Target: ribosome-binding factor A from Planctomycetia.

Target sequence: MSSRRVLKAAQAIREVVGMAILADLKDPRIENATITKVEVAPDMRQAKVSVSVMGDDAKQRLCVSGLQSAAGYLQSKIAKRIDTRYTPRLKFELDMGVKKSIELAKVLDEVLPPEDLPPTESLDARAEDTELEELTDQEEE

Starting minibinder sequence: SRAEAIASEAARRMLEIATPEEAVLGVMIYLHNSPHRISPEIARFLFDLLIAAAPEEQREDLQSQADLSVKQLRFLIERWRRERGEANQ

All structures and outcomes reported here were computed predictions, not laboratory measurements.

## Mutant 1: Y30F+H32K

Binder Y30 lay against target A105, L108 and L112 and hydrogen-bonded to D109, while binder H32 hydrogen-bonded to target T34. With Y30F+H32K, predicted binding came out about equal to that of the starting design, which remained the incumbent. F30 kept the hydrophobic contacts, and K32 bonded to the backbone of target A33. The tyrosine's bond to D109 was thus apparently dispensable or compensated.

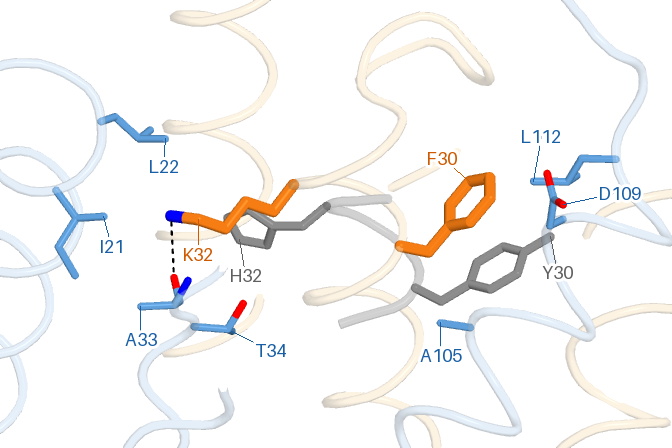
Y30F+H32K near target A33, T34, A105, D109 and L112, with old side chains gray, new ones orange and target residues blue. The close-ups each come from a single predicted structure, whose polar contacts are dashed; the text follows the consensus of the predictions, so the two can differ.

## Mutant 2: R74K+F75I

In binder helix 4, R74 had no stable target contact and F75 touched target L22 and A23. The predictions indicated that R74K+F75I would likely enhance engagement, and both replacements were kept. I75 retained only L22, but binder E60 gained salt bridges to target R4 and K8, so the benefit may have been indirect.

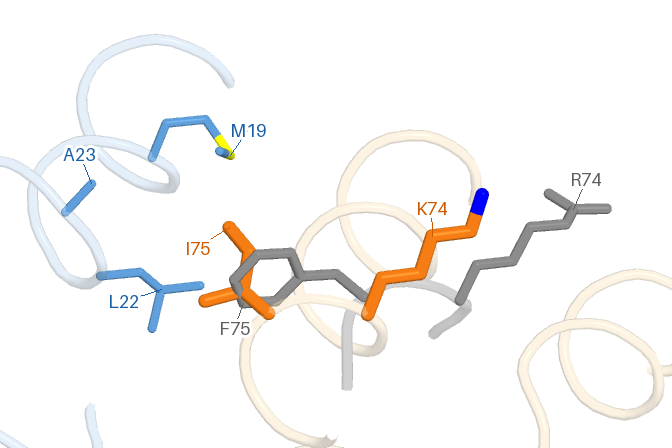
R74K+F75I with target M19, L22 and A23.

## Mutant 3: H36Y+W80I

Binder loop residue H36 touched target D116 and shared a backbone hydrogen bond with L117; binder W80 had no lasting contact. Given H36Y+W80I, predicted binding dropped below the incumbent's. Y36 kept only the backbone bond, and binder E60 lost its bridge to target K8. Either loss could have contributed.

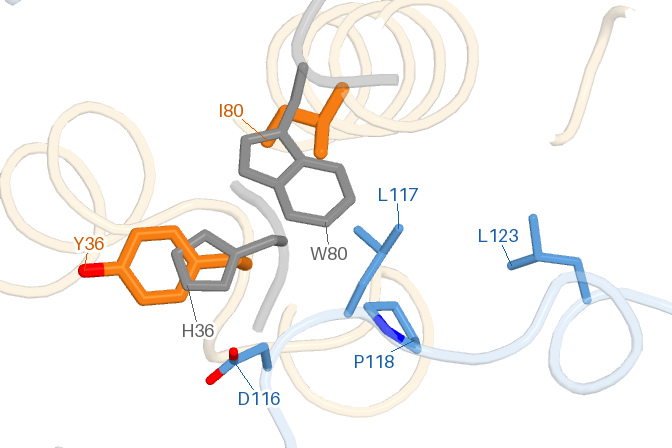
H36Y+W80I with target D116, L117, P118 and L123.

## Mutant 4: R13E+L68I

Binder R13, in helix 1, formed a salt bridge with target E110, and binder L68, in helix 4, rested on target R14, E15 and M19. Modelled in the complex, R13E+L68I was seemingly a weaker binder than the incumbent. E13 faced E110 with a like, probably repulsive, charge, and the β-branched I68 no longer reached M19.

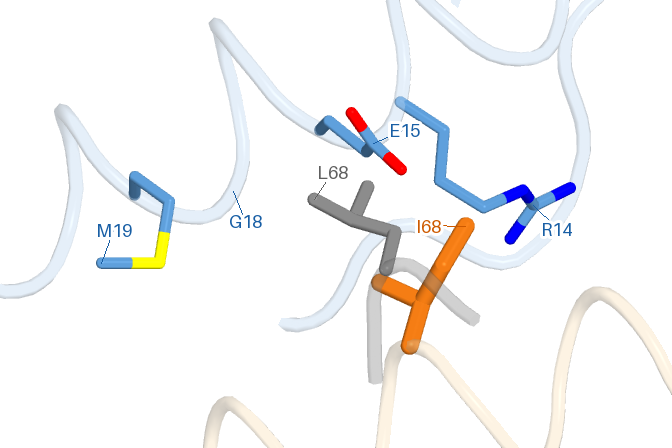
L68I with target R14, E15, G18 and M19.

## Mutant 5: R84I+Q89L

R84 and Q89, near the binder's C terminus, made no persistent target contacts. Here R84I+Q89L kept computed binding steady and was not retained. Neither new side chain engaged the target, so the added hydrophobicity presumably went unused.

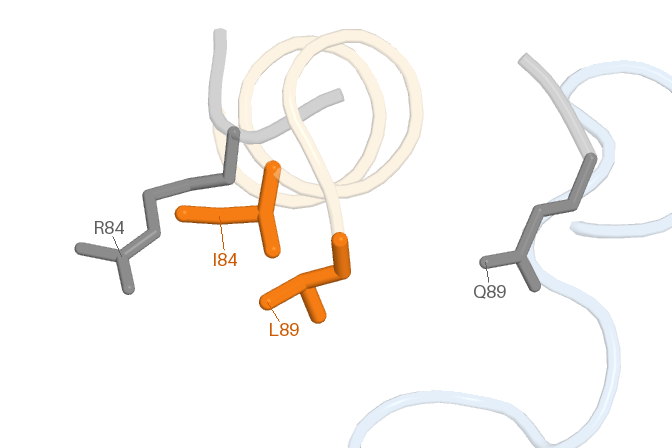
R84I+Q89L, with the old binder overlaid on the new pose and no target residue near enough to draw.

## Mutant 6: R2D+A5G

At the start of binder helix 1, R2 and A5 had no regular partner on the target. The R2D+A5G mutant showed essentially unchanged predicted binding, and the incumbent stood. D2 and G5 also stayed out of the interface, which likely explained the tolerance.

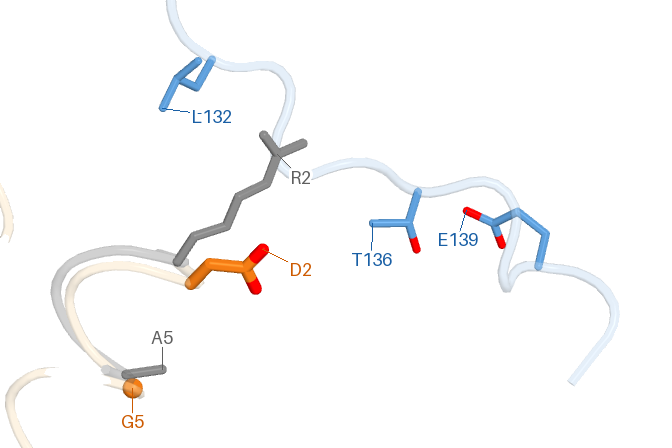
R2D+A5G with target L132, T136 and E139.

## Mutant 7: A10L+H32M

In the incumbent, A10 touched only target V111, while H32 contacted target A33 and bonded to its backbone. With A10L+H32M, predicted binding came out stronger, and this mutant became the incumbent. L10 spanned target V107, L108, V111 and L112, and M32 lay against target T34. Leucine plausibly covered a hydrophobic surface that alanine was too short to reach, although its effect was not isolated.

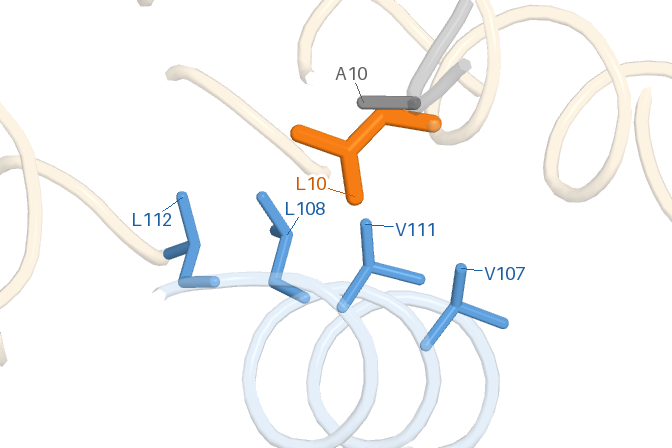
A10L with target V107, L108, V111 and L112.

## Mutant 8: I29N+A87D

Binder I29, in helix 2, sat among target T34, S52 and V98, whereas binder A87 lay outside the interface. Taking on I29N+A87D was predicted to impair engagement severely. N29 hydrogen-bonded to target T34 and S101 and touched M54, but left S52 and V98; D87 found no partner. The new bonds probably could not repay the lost nonpolar packing and the cost of desolvating an amide.

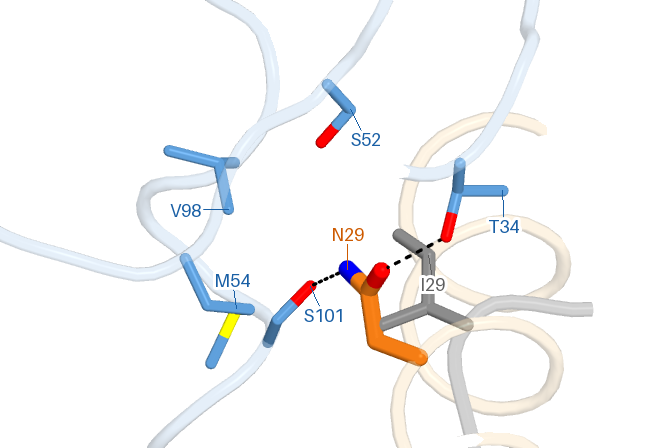
I29N with target T34, S52, M54, V98 and S101.

## Mutant 9: I17K+A87S

Binder I17 contacted target E103 and L104 and bonded through its backbone to K100; binder A87 was unengaged. Given I17K+A87S, computed binding stayed level, leaving the incumbent in place. K17 lay along target L104 and V107, its methylene groups perhaps standing in for isoleucine, and S87 made no stable contact.

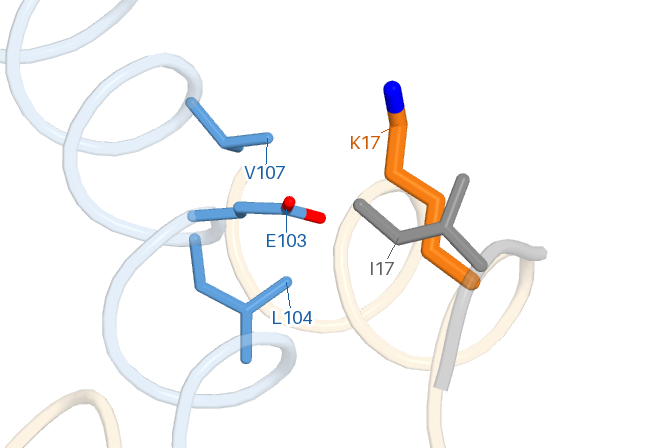
I17K with target E103, L104 and V107.

## Mutant 10: Y30L+R79H

Binder Y30 engaged target A105, L108, D109 and L112, and binder R79 hydrogen-bonded to the backbone of target L22. In the modelled complex, Y30L+R79H appeared to bind more weakly than the incumbent. L30 reached only target L104 and A105, H79 merely grazed L22, and the binder shifted. Since phenylalanine had been tolerated at position 30, the aromatic ring may have mattered, though the lost R79 bond was another candidate.

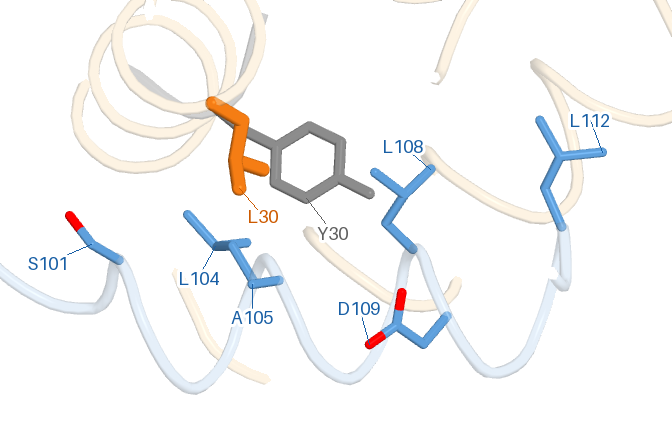
Y30L with target L104, A105, L108, D109 and L112.

## Mutant 11: L25Y+I75W

Binder L25 touched target T36, and binder I75 now met target M19 and L22. Here L25Y+I75W lowered predicted binding. Y25 still touched T36 and W75 added target A23, while binder H36 lost target D116. These contacts did not clearly explain the decline.

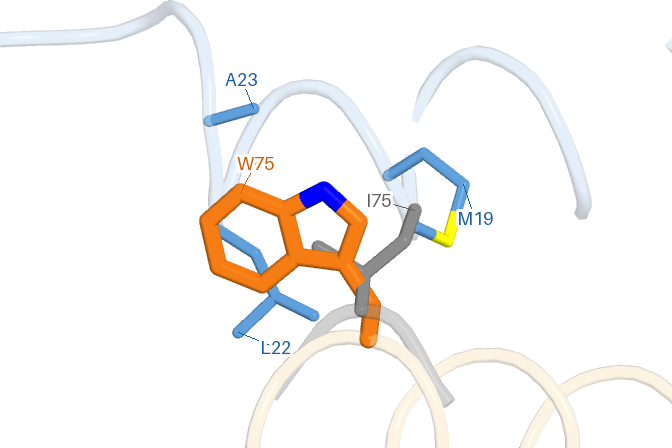
I75W with target M19, L22 and A23.

## Mutant 12: M28R+I75F

Binder M28, in helix 2, rested on target strand residue T34, and binder I75 on target M19 and L22. The M28R+I75F mutant showed better predicted binding and became the incumbent. R28 kept T34 and hydrogen-bonded to the backbone of target I35, while the restored F75 added target A23. One or both gains apparently outweighed the closeness of R28 to the positive target R14.

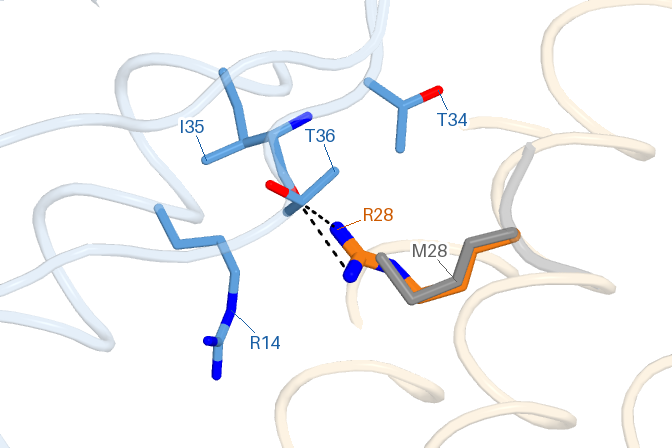
M28R with target R14, T34, I35 and T36.

## Mutant 13: F75S+L76E

Binder F75 covered target M19, L22 and A23, and its neighbour L76 also touched L22. With F75S+L76E, predicted binding came out far weaker than for the incumbent. Neither new residue held a contact, probably because a small polar side chain and a charged one were ill suited to this hydrophobic patch.

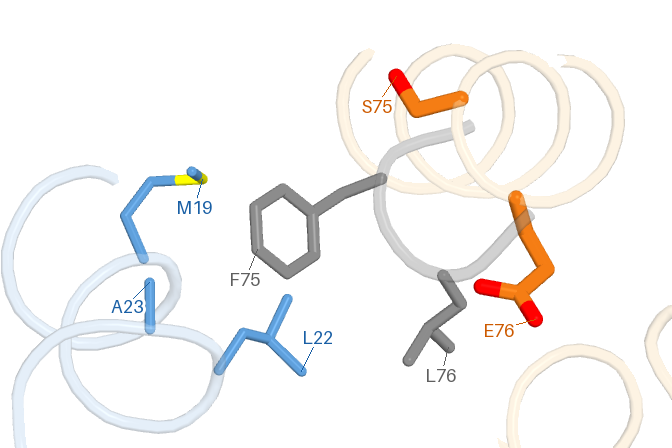
F75S+L76E with target M19, L22 and A23.

## Mutant 14: K71R+R84H

Binder K71 formed a salt bridge with target E15 and leaned on M19; binder R84 was unengaged. Engagement was expected to be preserved with K71R+R84H, and the incumbent was kept. R71 reproduced the lysine's contacts and H84 made none, suggesting that either long cation could serve at position 71.

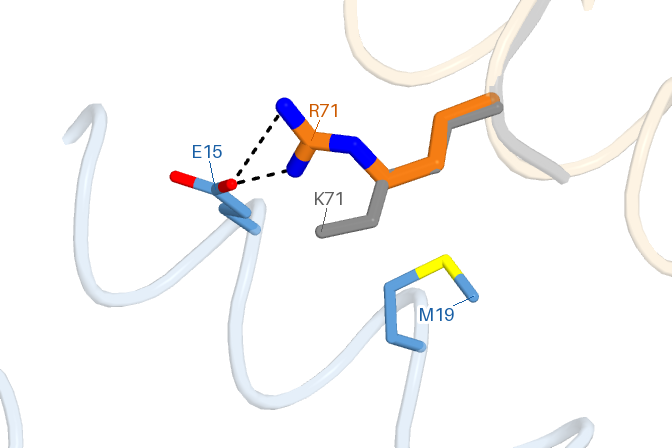
K71R with target E15 and M19.

## Mutant 15: R28L+I38K

Binder R28 engaged target T34 and the I35 backbone, and binder loop residue I38 touched target L112. Given R28L+I38K, modelled binding dropped. L28, whose side chain cannot hydrogen-bond, only brushed the strand, and K38 lost L112. These losses seemingly outweighed any relief from repulsion by target R14.

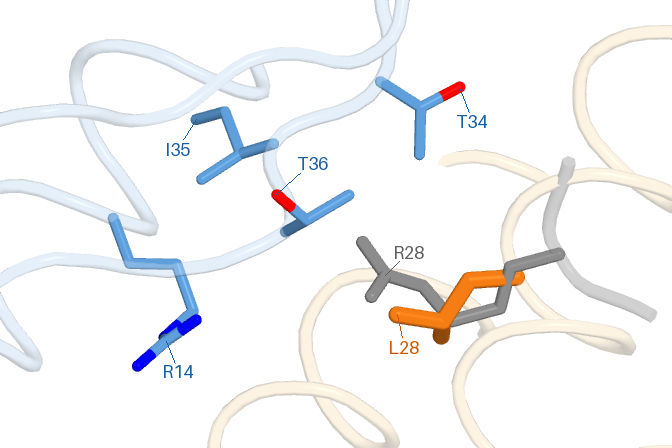
R28L with target R14, T34, I35 and T36.

## Mutant 16: I17W+L68F

Binder I17 met target K100, E103 and L104, and binder L68 met target R14, E15 and M19. Modelled with the target, I17W+L68F seemed a much weaker binder than the incumbent. W17 kept those partners and F68 exchanged target R14 for G18, but the pose moved and binder helix 1 lost contacts with target V107 and V111. One or both bulky rings may have displaced the binder.

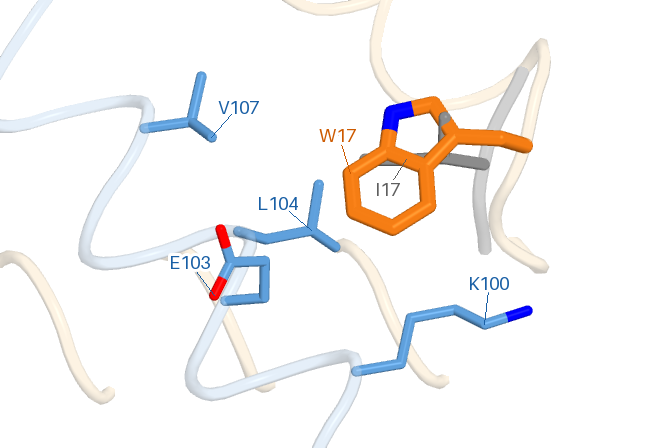
I17W with target K100, E103, L104 and V107.

## Mutant 17: H36E+R84H

Binder H36 lay against target L117, and binder R84 had no partner. Here H36E+R84H held predicted binding steady and was not carried forward. E36 only skimmed target D116 and L117, and H84 remained free, suggesting that the histidine's packing on L117 contributed little.

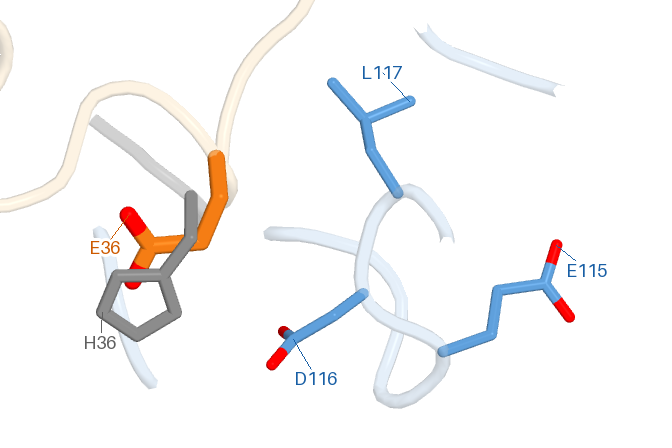
H36E with target E115, D116 and L117.

## Mutant 18: E22Y+M32F

In binder helix 2, E22 made marginal contact with target K100 and L104, and M32 now touched target L22. The E22Y+M32F mutant showed much poorer predicted binding than the incumbent. Y22 met target K100 and bonded to the G97 backbone, and F32 added target N32. However, binder M14 lost target L108 and binder I17 lost its bond to K100, so the larger side chains may have unsettled helix 1.

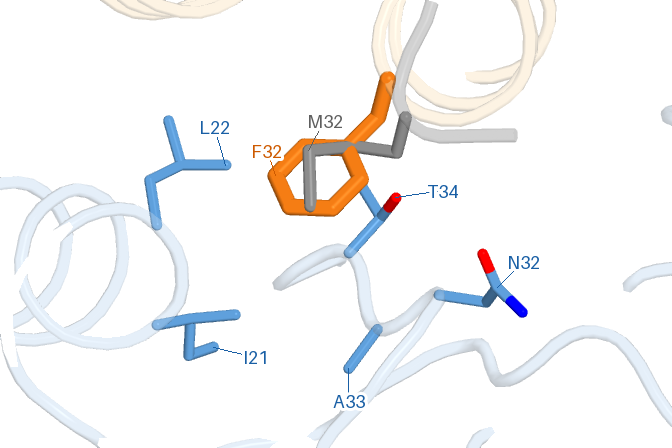
M32F with target I21, L22, N32, A33 and T34.

## Final design and target preferences

The best design was mutant 12, which carried A10L+M28R+H32M+R74K relative to the start and was predicted to bind far better, with a confidently modelled interface.

Final sequence: SRAEAIASELARRMLEIATPEEAVLGVRIYLMNSPHRISPEIARFLFDLLIAAAPEEQREDLQSQADLSVKQLKFLIERWRRERGEANQ

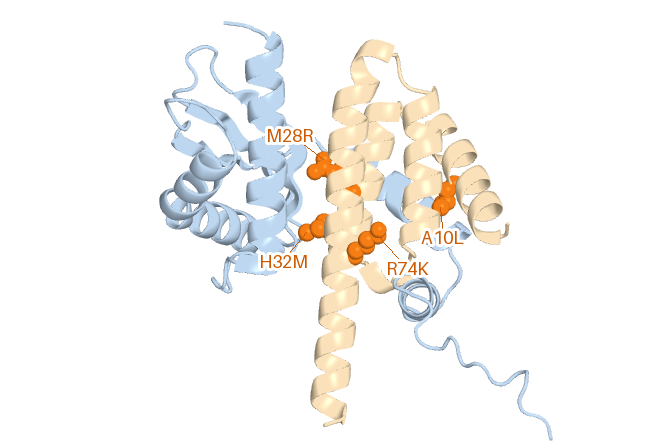
The final complex, with the target pale blue, the binder pale orange and side chains differing from the start as orange spheres.

The predictions favored hydrophobic coverage of the target's L104–L112 stretch by binder L10, M14, I17, I38 and an aromatic residue at 30, and of its M19, L22 and A23 patch by binder M32, L68, F75 and L76. Against the target strand around T34, they favored a nonpolar residue at binder position 29 and arginine, a hydrogen-bond donor, at 28. Complementary charges completed the interface: binder R13, R37 and K71 faced target E110, D109 and E15, respectively, and binder E60 and D61 faced target R4, K8 and R14.

The predictions disfavored mutants with polar residues at binder positions 29, 38, 75 and 76, a reversed charge at 13, or larger aromatics at 17, 22, 25, 32, 68 and 75, while mutants altered only near the termini made little difference. Because replacements were made in pairs, these preferences for individual positions remain inferences.